Designing an antibody Fv against a glutaredoxin domain-containing protein

This site on a glutaredoxin domain-containing protein is largely helical and crowded with arginines, lysines and glutamates, with a few hydrophobic side chains among them. Covering a charged group strips away its water, so a binder has to supply polar partners while also fitting against the nonpolar surface in between.

The target sequence is MLEIFGWDPEDFRCGPCLKAKRLAETRGMVYDFIPLAKEKIEENHALNREELEKRMAEHAIELKTLPQIFFDGKLIGGFDDFKAKIQALEEERWNRM

The starting Fv is VH: QVQLQQWGAGLLKPSETLSLTCAVYGGSISGHFWSWIRQPPGKGLEWIGEINPSGGTDYNPSLKSRVTMSVDTSKNQFSLKVSSVTAADTAVYFCARDPTPAPVELVWGKGTTVTVSS VL: QSVLTQPPSASGTPGQRVSISCSGSSSDFGPPQVWWYQQLPGTAPKLLIFYNNQRPSGVPDRFSGSKSGTSASLAISGLRSEDEADYYCAAFDLSDDGYVFGTGTKVTVL

Predicted structure:
Amino acid sequence: MLEIFGWDPEDFRCGPCLKAKRLAETRGMVYDFIPLAKEKIEENHALNREELEKRMAEHAIELKTLPQIFFDGKLIGGFDDFKAKIQALEEERWNRM
Amino acid sequence: QVQLQQWGAGLLKPSETLSLTCAVYGGSISGHFWSWIRQPPGKGLEWIGEINPSGGTDYNPSLKSRVTMSVDTSKNQFSLKVSSVTAADTAVYFCARDPTPAPVELVWGKGTTVTVSS
Amino acid sequence: QSVLTQPPSASGTPGQRVSISCSGSSSDFGPPQVWWYQQLPGTAPKLLIFYNNQRPSGVPDRFSGSKSGTSASLAISGLRSEDEADYYCAAFDLSDDGYVFGTGTKVTVL
């Protein structure tokens, strides 16, 4: 299960957040998008930030940027990390054929 | 219902800069990627590039050195420039909303014919 | 950059089934998701199929898509004269962070 913590598009324009959603969709991966807010913070955004900070701390990582992507509860990282992991898996698939 | 209207100069001389604009109606630019696609006469579709609402771009590598896209969120518009045009840039140019991320409501402009004289 | 190859043409008589293939040309290509577009003469392309095999509202079920390994296929069953058009597959090329269109197939109804 893929989880994408990212900026709420109604609050903040985040290119990498959109790229993460697109990468998941273009590779047929089901995902949840979990919004945080920068300016117009509502109760759900605050709860989501608290949860993300807790999960990042469990990986001994300080939250610095969004998006942050998890797969089956395991931290992948930001969009560049997510892209690199997908590229590596696709290259392994071809090399095994 | 999202609708796209596009405009710009359709007749250019070699070495000029192609400039096209696409306006978005019935929806916001935010939350989506926006593309330009072209089709030379009698030929297939060629993706030129895309822009996100924060201004980040990705371009077709074969065109990257000559292409600039921009977005004006206050006008709900995005634009394409292709510098140093030649006859090879003669095509119908379409603006479009990318099919990802969801929702998968596909929207294309009606196209603008651009002719580069010899 | 990846290339999506399609046959340049396909034809059939009314009522027949026509299939169009779409395949990648490199070892790093084989996107999990493929889009199909129909372009009637003189018009902008129209989405027929997304995510390999799903139809948008308003697209008849005689249009179907499938994907197996590194190859995708669009099938048109019950071919009609109005299906005479150009058809393009498309996929997202992760290497270039952009979409790639297939080379296109002209379908002729005989």
């Amino acid at each position: 299960m893929l989880e994408i913590f990212g900026w709420d598009p109604e609050d903040f324009r985040c290119g990498p957040c959109l790229k993460a959603k697109r990468l998941a969709e273009t590779r047929g991966m089901v995902y949840d998008f979990i919004p945080l807010a920068k300016e117009k913070i509502e109760e759900n955004h605050a709860l989501n930030r608290e949860e993300l900070e807790k999960r990042m701390a469990e990986h001994a990582i300080e939250l610095k940027t969004l998006p942050q992507i998890f797969f089956d509860g395991k931290l992948i990282g930001g969009f560049d990390d997510f892209k690199a992991k997908i590229q590596a898996l696709e290259e392994e698939r071809w090399n095994r054929m | 219902q999202v609708q796209l209207q596009q405009w710009g100069a359709g007749l250019l001389k070699p070495s000029e800069t192609l400039s096209l604009t696409c306006a978005v109606y019935g929806g916001s630019i935010s939350g989506h990627f926006w593309s330009w696609i072209r089709q030379p006469p009698g030929k297939g579709l060629e993706w030129i590039g895309e822009i996100n609402p924060s201004g980040g771009t990705d371009y077709n590598p074969s065109l990257k050195s000559r292409v600039t896209m921009s977005v004006d969120t206050s006008k709900n518009q995005f634009s394409l420039k292709v510098s140093s045009v030649t006859a090879a840039d003669t095509a119908v140019y379409f603006c479009a909303r990318d099919p990802t991320p969801a929702p998968v409501e596909l929207v294309w402009g009606k196209g603008t014919t651009v002719t580069v004289s010899s | 950059q990846s290339v999506l190859t399609q046959p340049p043409s396909a034809s059939g008589t009314p009522g027949q089934r026509v299939s169009i293939s779409c395949s990648g040309s490199s070892s790093d290509f084989g996107p999990p998701q493929v889009w199909w577009y129909q372009q009637l003469p003189g018009t902008a392309p129209k989405l027929l199929i997304f995510y390999n095999n799903q139809r948008p509202s308003g697209v008849p079920d005689r249009f179907s898509g499938s994907k197996s390994g590194t190859s995708a296929s669009l099938a048109i069953s019950g071919l009609r004269s109005e299906d005479e058009a150009d058809y393009y597959c498309a996929a997202f090329d992760l290497s270039d962070d952009g979409y790639v269109f297939g080379t296109g197939t002209k379908v002729t109804v005989l």

Residues are numbered sequentially along each chain, not by an antibody numbering scheme. All the structures are predictions, and every change in binding is a computational model's assessment of them rather than a measurement.

The starting design is our baseline, and the first substitution is F to Y at light position 92, in CDR-L3. The phenylalanine lies against target R22 and T26, and its backbone hydrogen bonds to target R27. Affinity is expected to stay about the same. Tyrosine keeps these contacts and adds a hydrogen bond to R22, which may only repay the cost of taking its hydroxyl out of water.

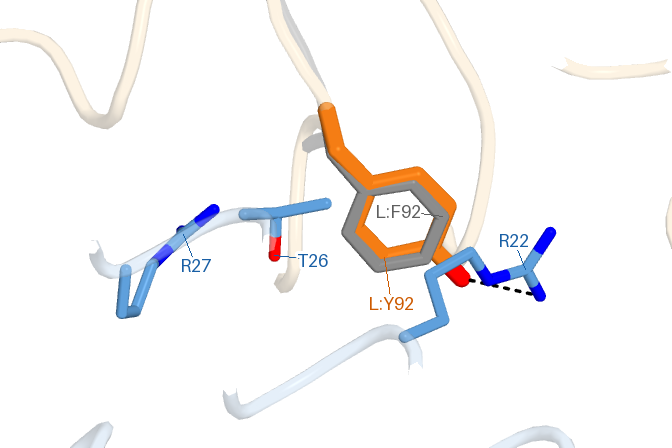
Light F to Y at position 92, with the old side chain in gray, the new one in orange, and target R22, T26 and R27 in blue. The close-ups each come from a single predicted structure, whose polar contacts are dashed; some don't hold up in repeat predictions, and the text doesn't count them.

Next is S to T at light position 27, in CDR-L1, where the serine grazes target W94. This variant is expected to bind much like the baseline. Threonine rests more fully on the indole, but the extra methyl group probably buries too little to matter.

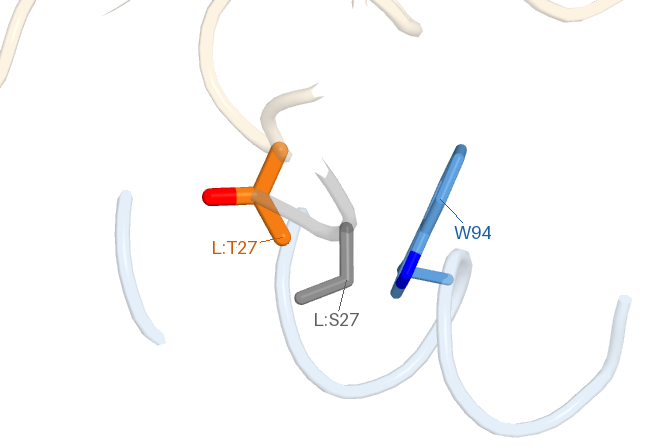
Light S to T at position 27 beside target W94, with the old binder overlaid on the new pose.

Its neighbor, light D28, has no consistent contact with the target. Substituting D to L there is expected to leave affinity essentially unchanged. Leucine finds no partner either, so its hydrophobic surface apparently goes unused.

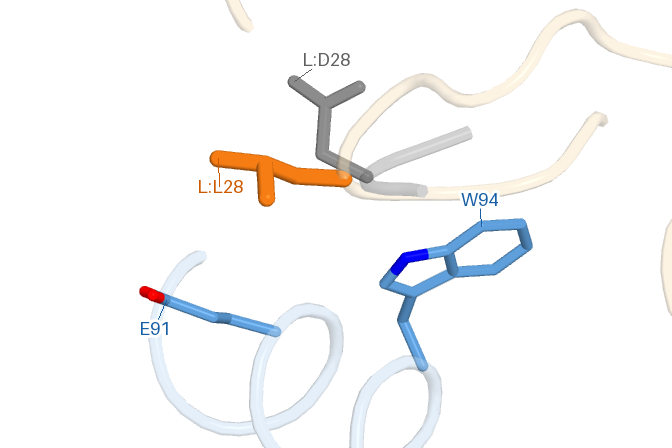
Light D to L at position 28, with target E91 and W94.

In CDR-L3, Y to W at light position 99 replaces a ring that only brushes target R22 and T26. The variant is expected to be a stronger binder and becomes the baseline. Tryptophan touches the same residues just as lightly, so the contacts do not explain the gain. The larger ring might support the surrounding loops.

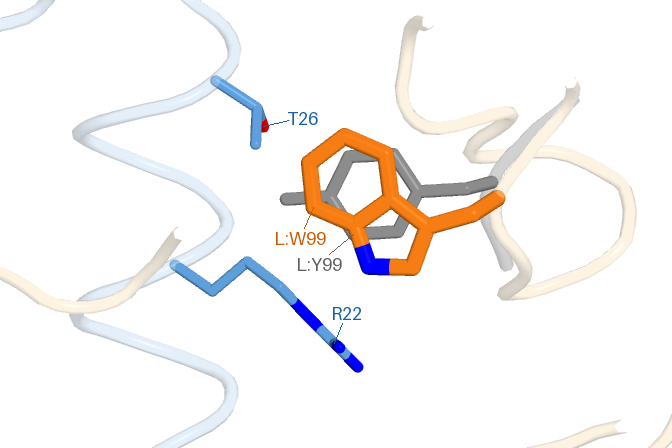
Light Y to W at position 99, with target R22 and T26.

Light L94, in the same loop, nestles among target L23, R27, K83, I86 and Q87. With L to Q at this position, no real change in affinity is expected, and leucine stays. Glutamine keeps the L23 contact and hydrogen bonds to K83 through its backbone. Elsewhere, heavy T100 gains a hydrogen bond to target E25, while light F92 loses its bond to R27. New polar contacts seem to offset the losses.

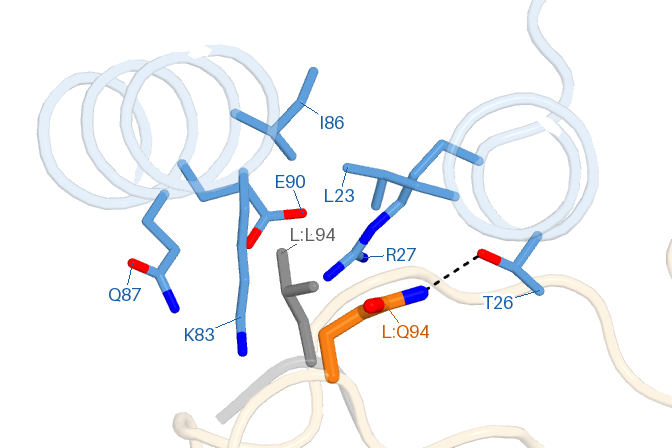
Light L to Q at position 94, among target residues including L23, R27, K83, I86 and Q87.

Back in CDR-L1, F to Y at light position 29 alters a residue that skims target W94. The expected affinity is about level with the baseline. Tyrosine makes the same marginal contact, and its hydroxyl appears to find no partner on the target.

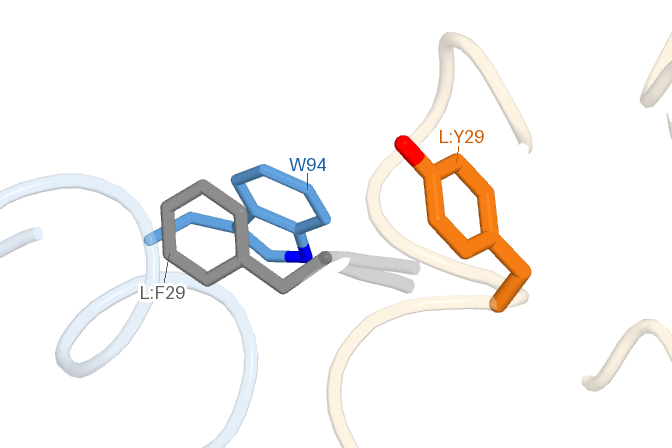
Light F to Y at position 29 near target W94, with the old binder overlaid on the new pose.

Light Q33, also in CDR-L1, lies along target T26, R27 and G28 and shares a main-chain hydrogen bond with T26. Shortening it, Q to N, is expected to make little difference to binding, so the baseline stands. Asparagine keeps the T26 interactions and bonds to the backbone of target E25, and heavy T100 also bonds to E25. The lost packing against R27 and G28 may cancel these gains.

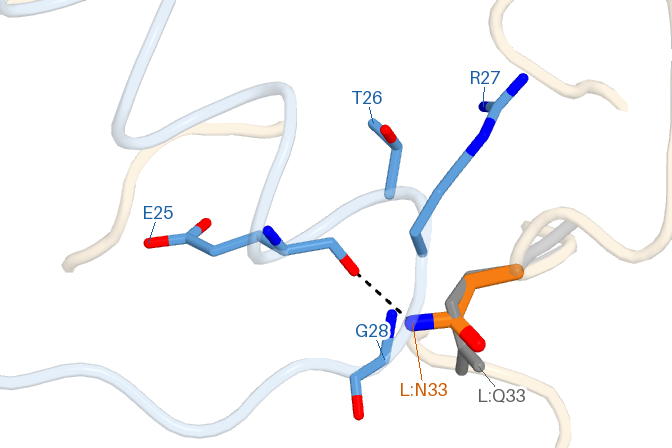
Light Q to N at position 33, with target E25, T26, R27 and G28.

Another variant makes F to Q at light position 92, replacing the ring that covers target R22 and T26. It is expected to be a far weaker binder. Glutamine still touches both and hydrogen bonds to R22, but the backbone bond to target R27 goes, and light L94 leaves target L23. New links from heavy T100 to target E25 and light D97 to target K19 do not compensate. The ring probably helps seat this part of CDR-L3.

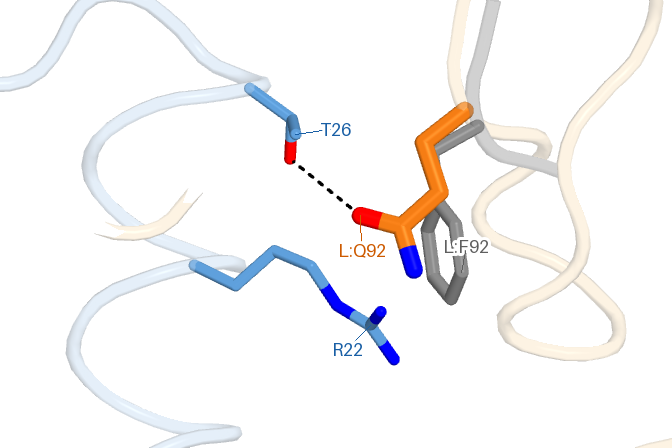
Light F to Q at position 92, with target R22 and T26.

On the heavy chain, F to D at position 33 in CDR-H1 comes with D to W at position 98 in CDR-H3. The phenylalanine lies across target L18, K19 and R22, and the aspartate forms a salt bridge with R22. Together the substitutions are expected to reduce affinity sharply. The pose shifts, heavy D33 and D58 now pair with R22, and the tryptophan finds no stable contact. Heavy P53 and T73 lose their packing against target R13, as does heavy P101 against target K21. Other carboxylates apparently cannot replace the original arrangement, though neither substitution can be blamed alone.

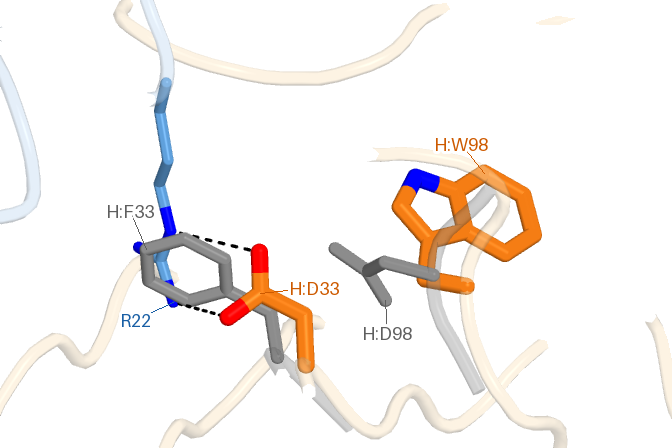
Heavy F to D at position 33 and D to W at position 98 around target R22, with the old binder overlaid on the new pose.

Heavy P101, in CDR-H3, rests on target K21. The P to A substitution here is expected to give a weaker binder. Alanine loses K21 and only grazes target E25, and heavy A102 loses its backbone hydrogen bond to E25, although light W99 settles against target T26. Proline's rigidity likely holds the neighboring backbone in position.

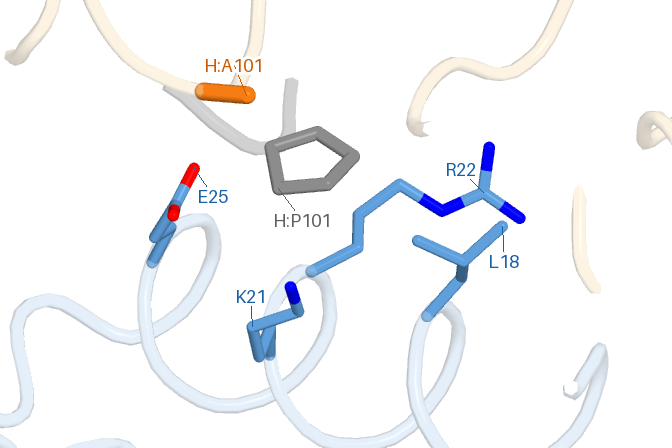
Heavy P to A at position 101, with target L18, K21, R22 and E25.

The next variant pairs G to E at heavy position 31, in CDR-H1, with F to L at light position 29. The glycine lightly touches target P9 and L18, and the phenylalanine target W94. Binding is expected to be about as strong as before, and neither is kept. Glutamate presses against P9 but approaches the like charge of target E10, leucine loses touch with the target, and heavy T100 bonds to target E25. These effects may simply balance.

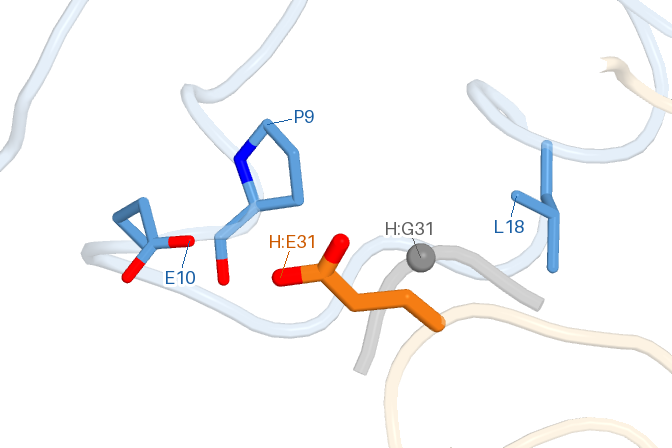
Heavy G to E at position 31, with target P9, E10 and L18.

Then F to N at light position 29 swaps the ring near target W94 for a small amide. The expected effect on affinity is negligible. Asparagine just reaches target E90 instead, suggesting that this position is too peripheral for its chemistry to count for much.

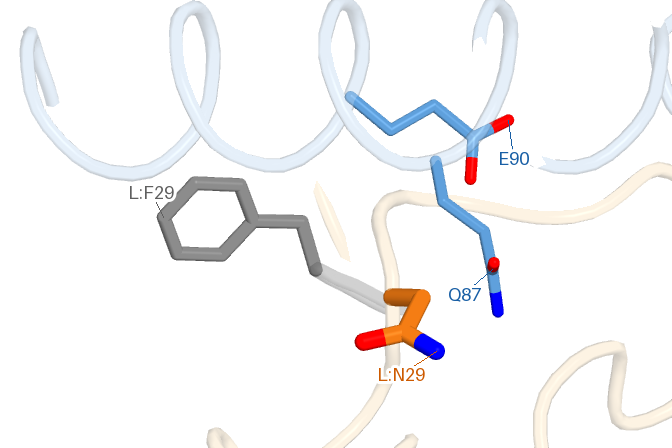
Light F to N at position 29 with target Q87 and E90, the old binder overlaid on the new pose.

F to Y at light position 92, over target R22 and T26, comes up again, now with light W99 present. It is expected neither to enhance nor to reduce affinity appreciably. Tyrosine again adds a hydrogen bond to R22 and preserves the backbone bond to target R27, consistent with the ring doing the useful work.

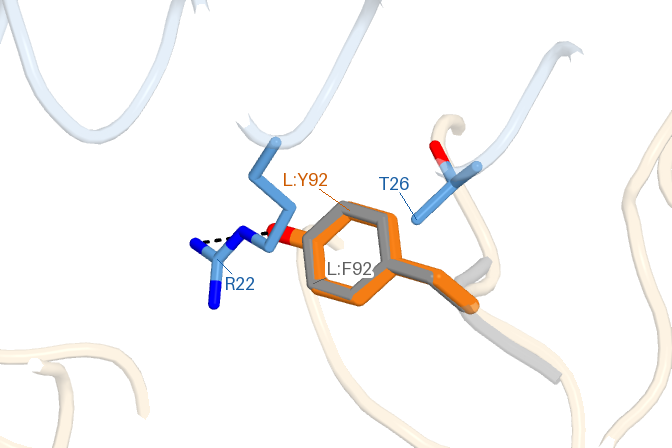
Light F to Y at position 92, with target R22 and T26.

In CDR-H2, heavy N52 makes glancing contact with target G15 and L18. Substituting N to D is expected to enhance affinity, and this joins light W99 in the baseline. Aspartate sits more snugly against G15. It forms no salt bridge, but its charge plausibly suits a neighborhood containing target R13, K19 and R22.

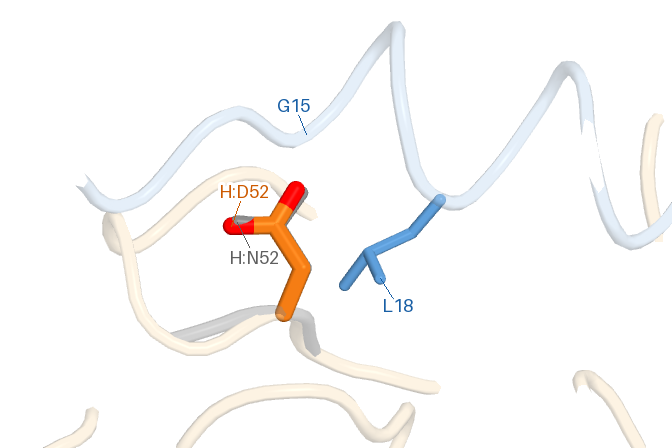
Heavy N to D at position 52, with target G15 and L18.

D to S at heavy position 52 is then combined with S to D at light position 95, in CDR-L3. The outgoing aspartate lies against target G15, and the outgoing serine brushes target Q87. A weaker binder is expected. Light D95 gains a hydrogen bond to Q87, while heavy S52 scarcely reaches G15. Losing the fit and charge at position 52 is a plausible cause, but the pair cannot be separated.

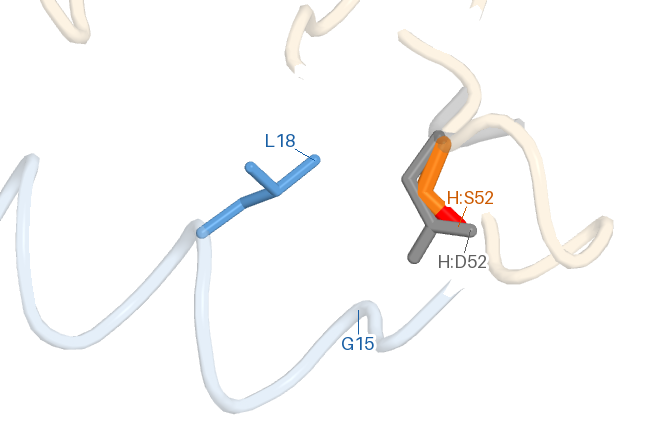
Heavy D to S at position 52, with target G15 and L18.

Another pairing makes D to N at heavy position 52, against target G15, and F to T at light position 92, against target R22 and T26. This is expected to reduce affinity greatly. Asparagine loosens from G15, and threonine keeps only T26, losing R22 and the backbone bond to target R27. Light L94 again leaves target L23, while heavy T100 bonds to target E25. Both substitutions probably contribute, since one undoes a gain and the other removes the ring, as glutamine did.

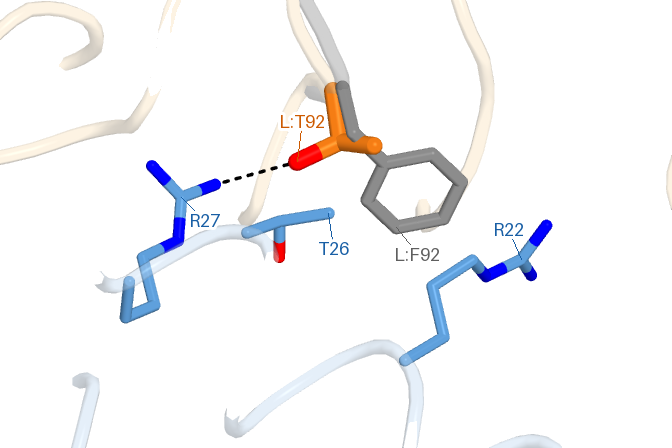
Light F to T at position 92, with target R22, T26 and R27.

Heavy H32, in CDR-H1, is only just in contact with target L18. With H to L at this position, the variant is expected to be a weaker binder. Leucine engages L18 no better, and heavy P53 loses its contact with that residue, although heavy T100 bonds to target E25. The effect looks indirect, perhaps because histidine helps arrange the adjacent loops.

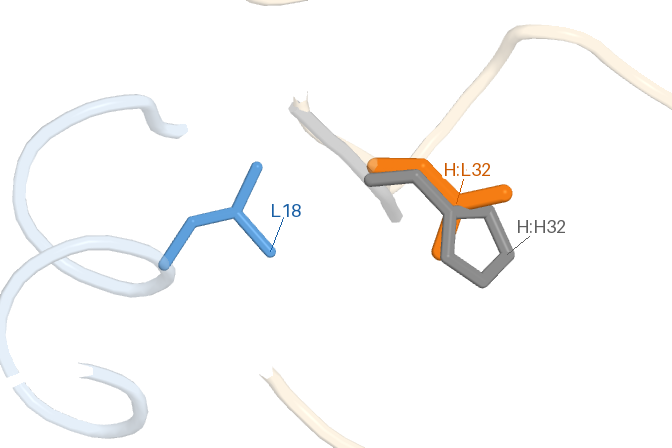
Heavy H to L at position 32, with target L18.

S to N at heavy position 30, in CDR-H1, comes together with Q to N at light position 33. The serine grazes target P9 and R13, while the glutamine lies against target T26 and G28 and bonds to the T26 backbone. The pair is expected to enhance affinity, and both are kept. Heavy N30 hydrogen bonds to R13, and light N33 retains T26, gives up G28 and bonds to the backbone of target E25. Heavy T100 now leans on E25, and heavy P53 leaves target L18. The light substitution alone was neutral on an earlier baseline, which points toward heavy N30, but that substitution is never tested by itself.

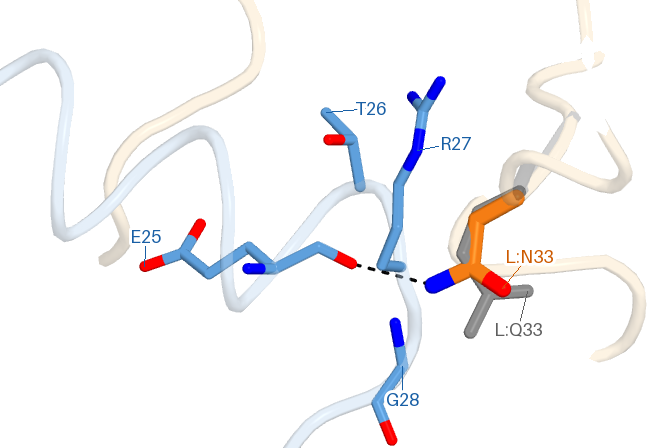
Light Q to N at position 33, with target E25, T26, R27 and G28.

This variant is the best overall, carrying heavy N30 and D52 with light N33 and W99, and it is expected to be a far stronger binder than the starting Fv.

Its sequence is VH: QVQLQQWGAGLLKPSETLSLTCAVYGGSINGHFWSWIRQPPGKGLEWIGEIDPSGGTDYNPSLKSRVTMSVDTSKNQFSLKVSSVTAADTAVYFCARDPTPAPVELVWGKGTTVTVSS VL: QSVLTQPPSASGTPGQRVSISCSGSSSDFGPPNVWWYQQLPGTAPKLLIFYNNQRPSGVPDRFSGSKSGTSASLAISGLRSEDEADYYCAAFDLSDDGWVFGTGTKVTVL

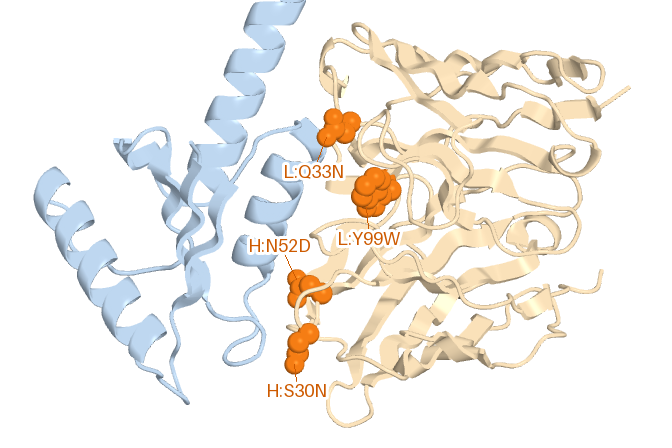
The whole final complex, with the target in pale blue, the binder in pale orange, and the side chains that differ from the start as orange spheres.

The predictions favor a binder that surrounds target R22 with both rings and carboxylates: heavy F33 and light F92 (or tyrosine) for packing, and heavy E50 and D98 for salt bridges. Further acids, heavy D58 and light D97, meet target K19 and K83. Along target K21, E25 and T26, the favored design has proline at heavy 101 and hydrogen bonds from heavy A102, light Y51 and light N33. Predicted affinity improves with aspartate at heavy 52, tryptophan at light 99, and asparagines together at heavy 30 and light 33.

The predictions argue against nonaromatic polar residues at light 92, exchanging the ring and acid at heavy 33 and 98, alanine at heavy 101 and leucine at heavy 32. Light positions 27 to 29 tolerate the substitutions tried but offer no gain, and light 94 accepts glutamine as well as leucine. An added hydrogen bond is often not enough to raise predicted affinity here, especially when it comes at the cost of existing packing.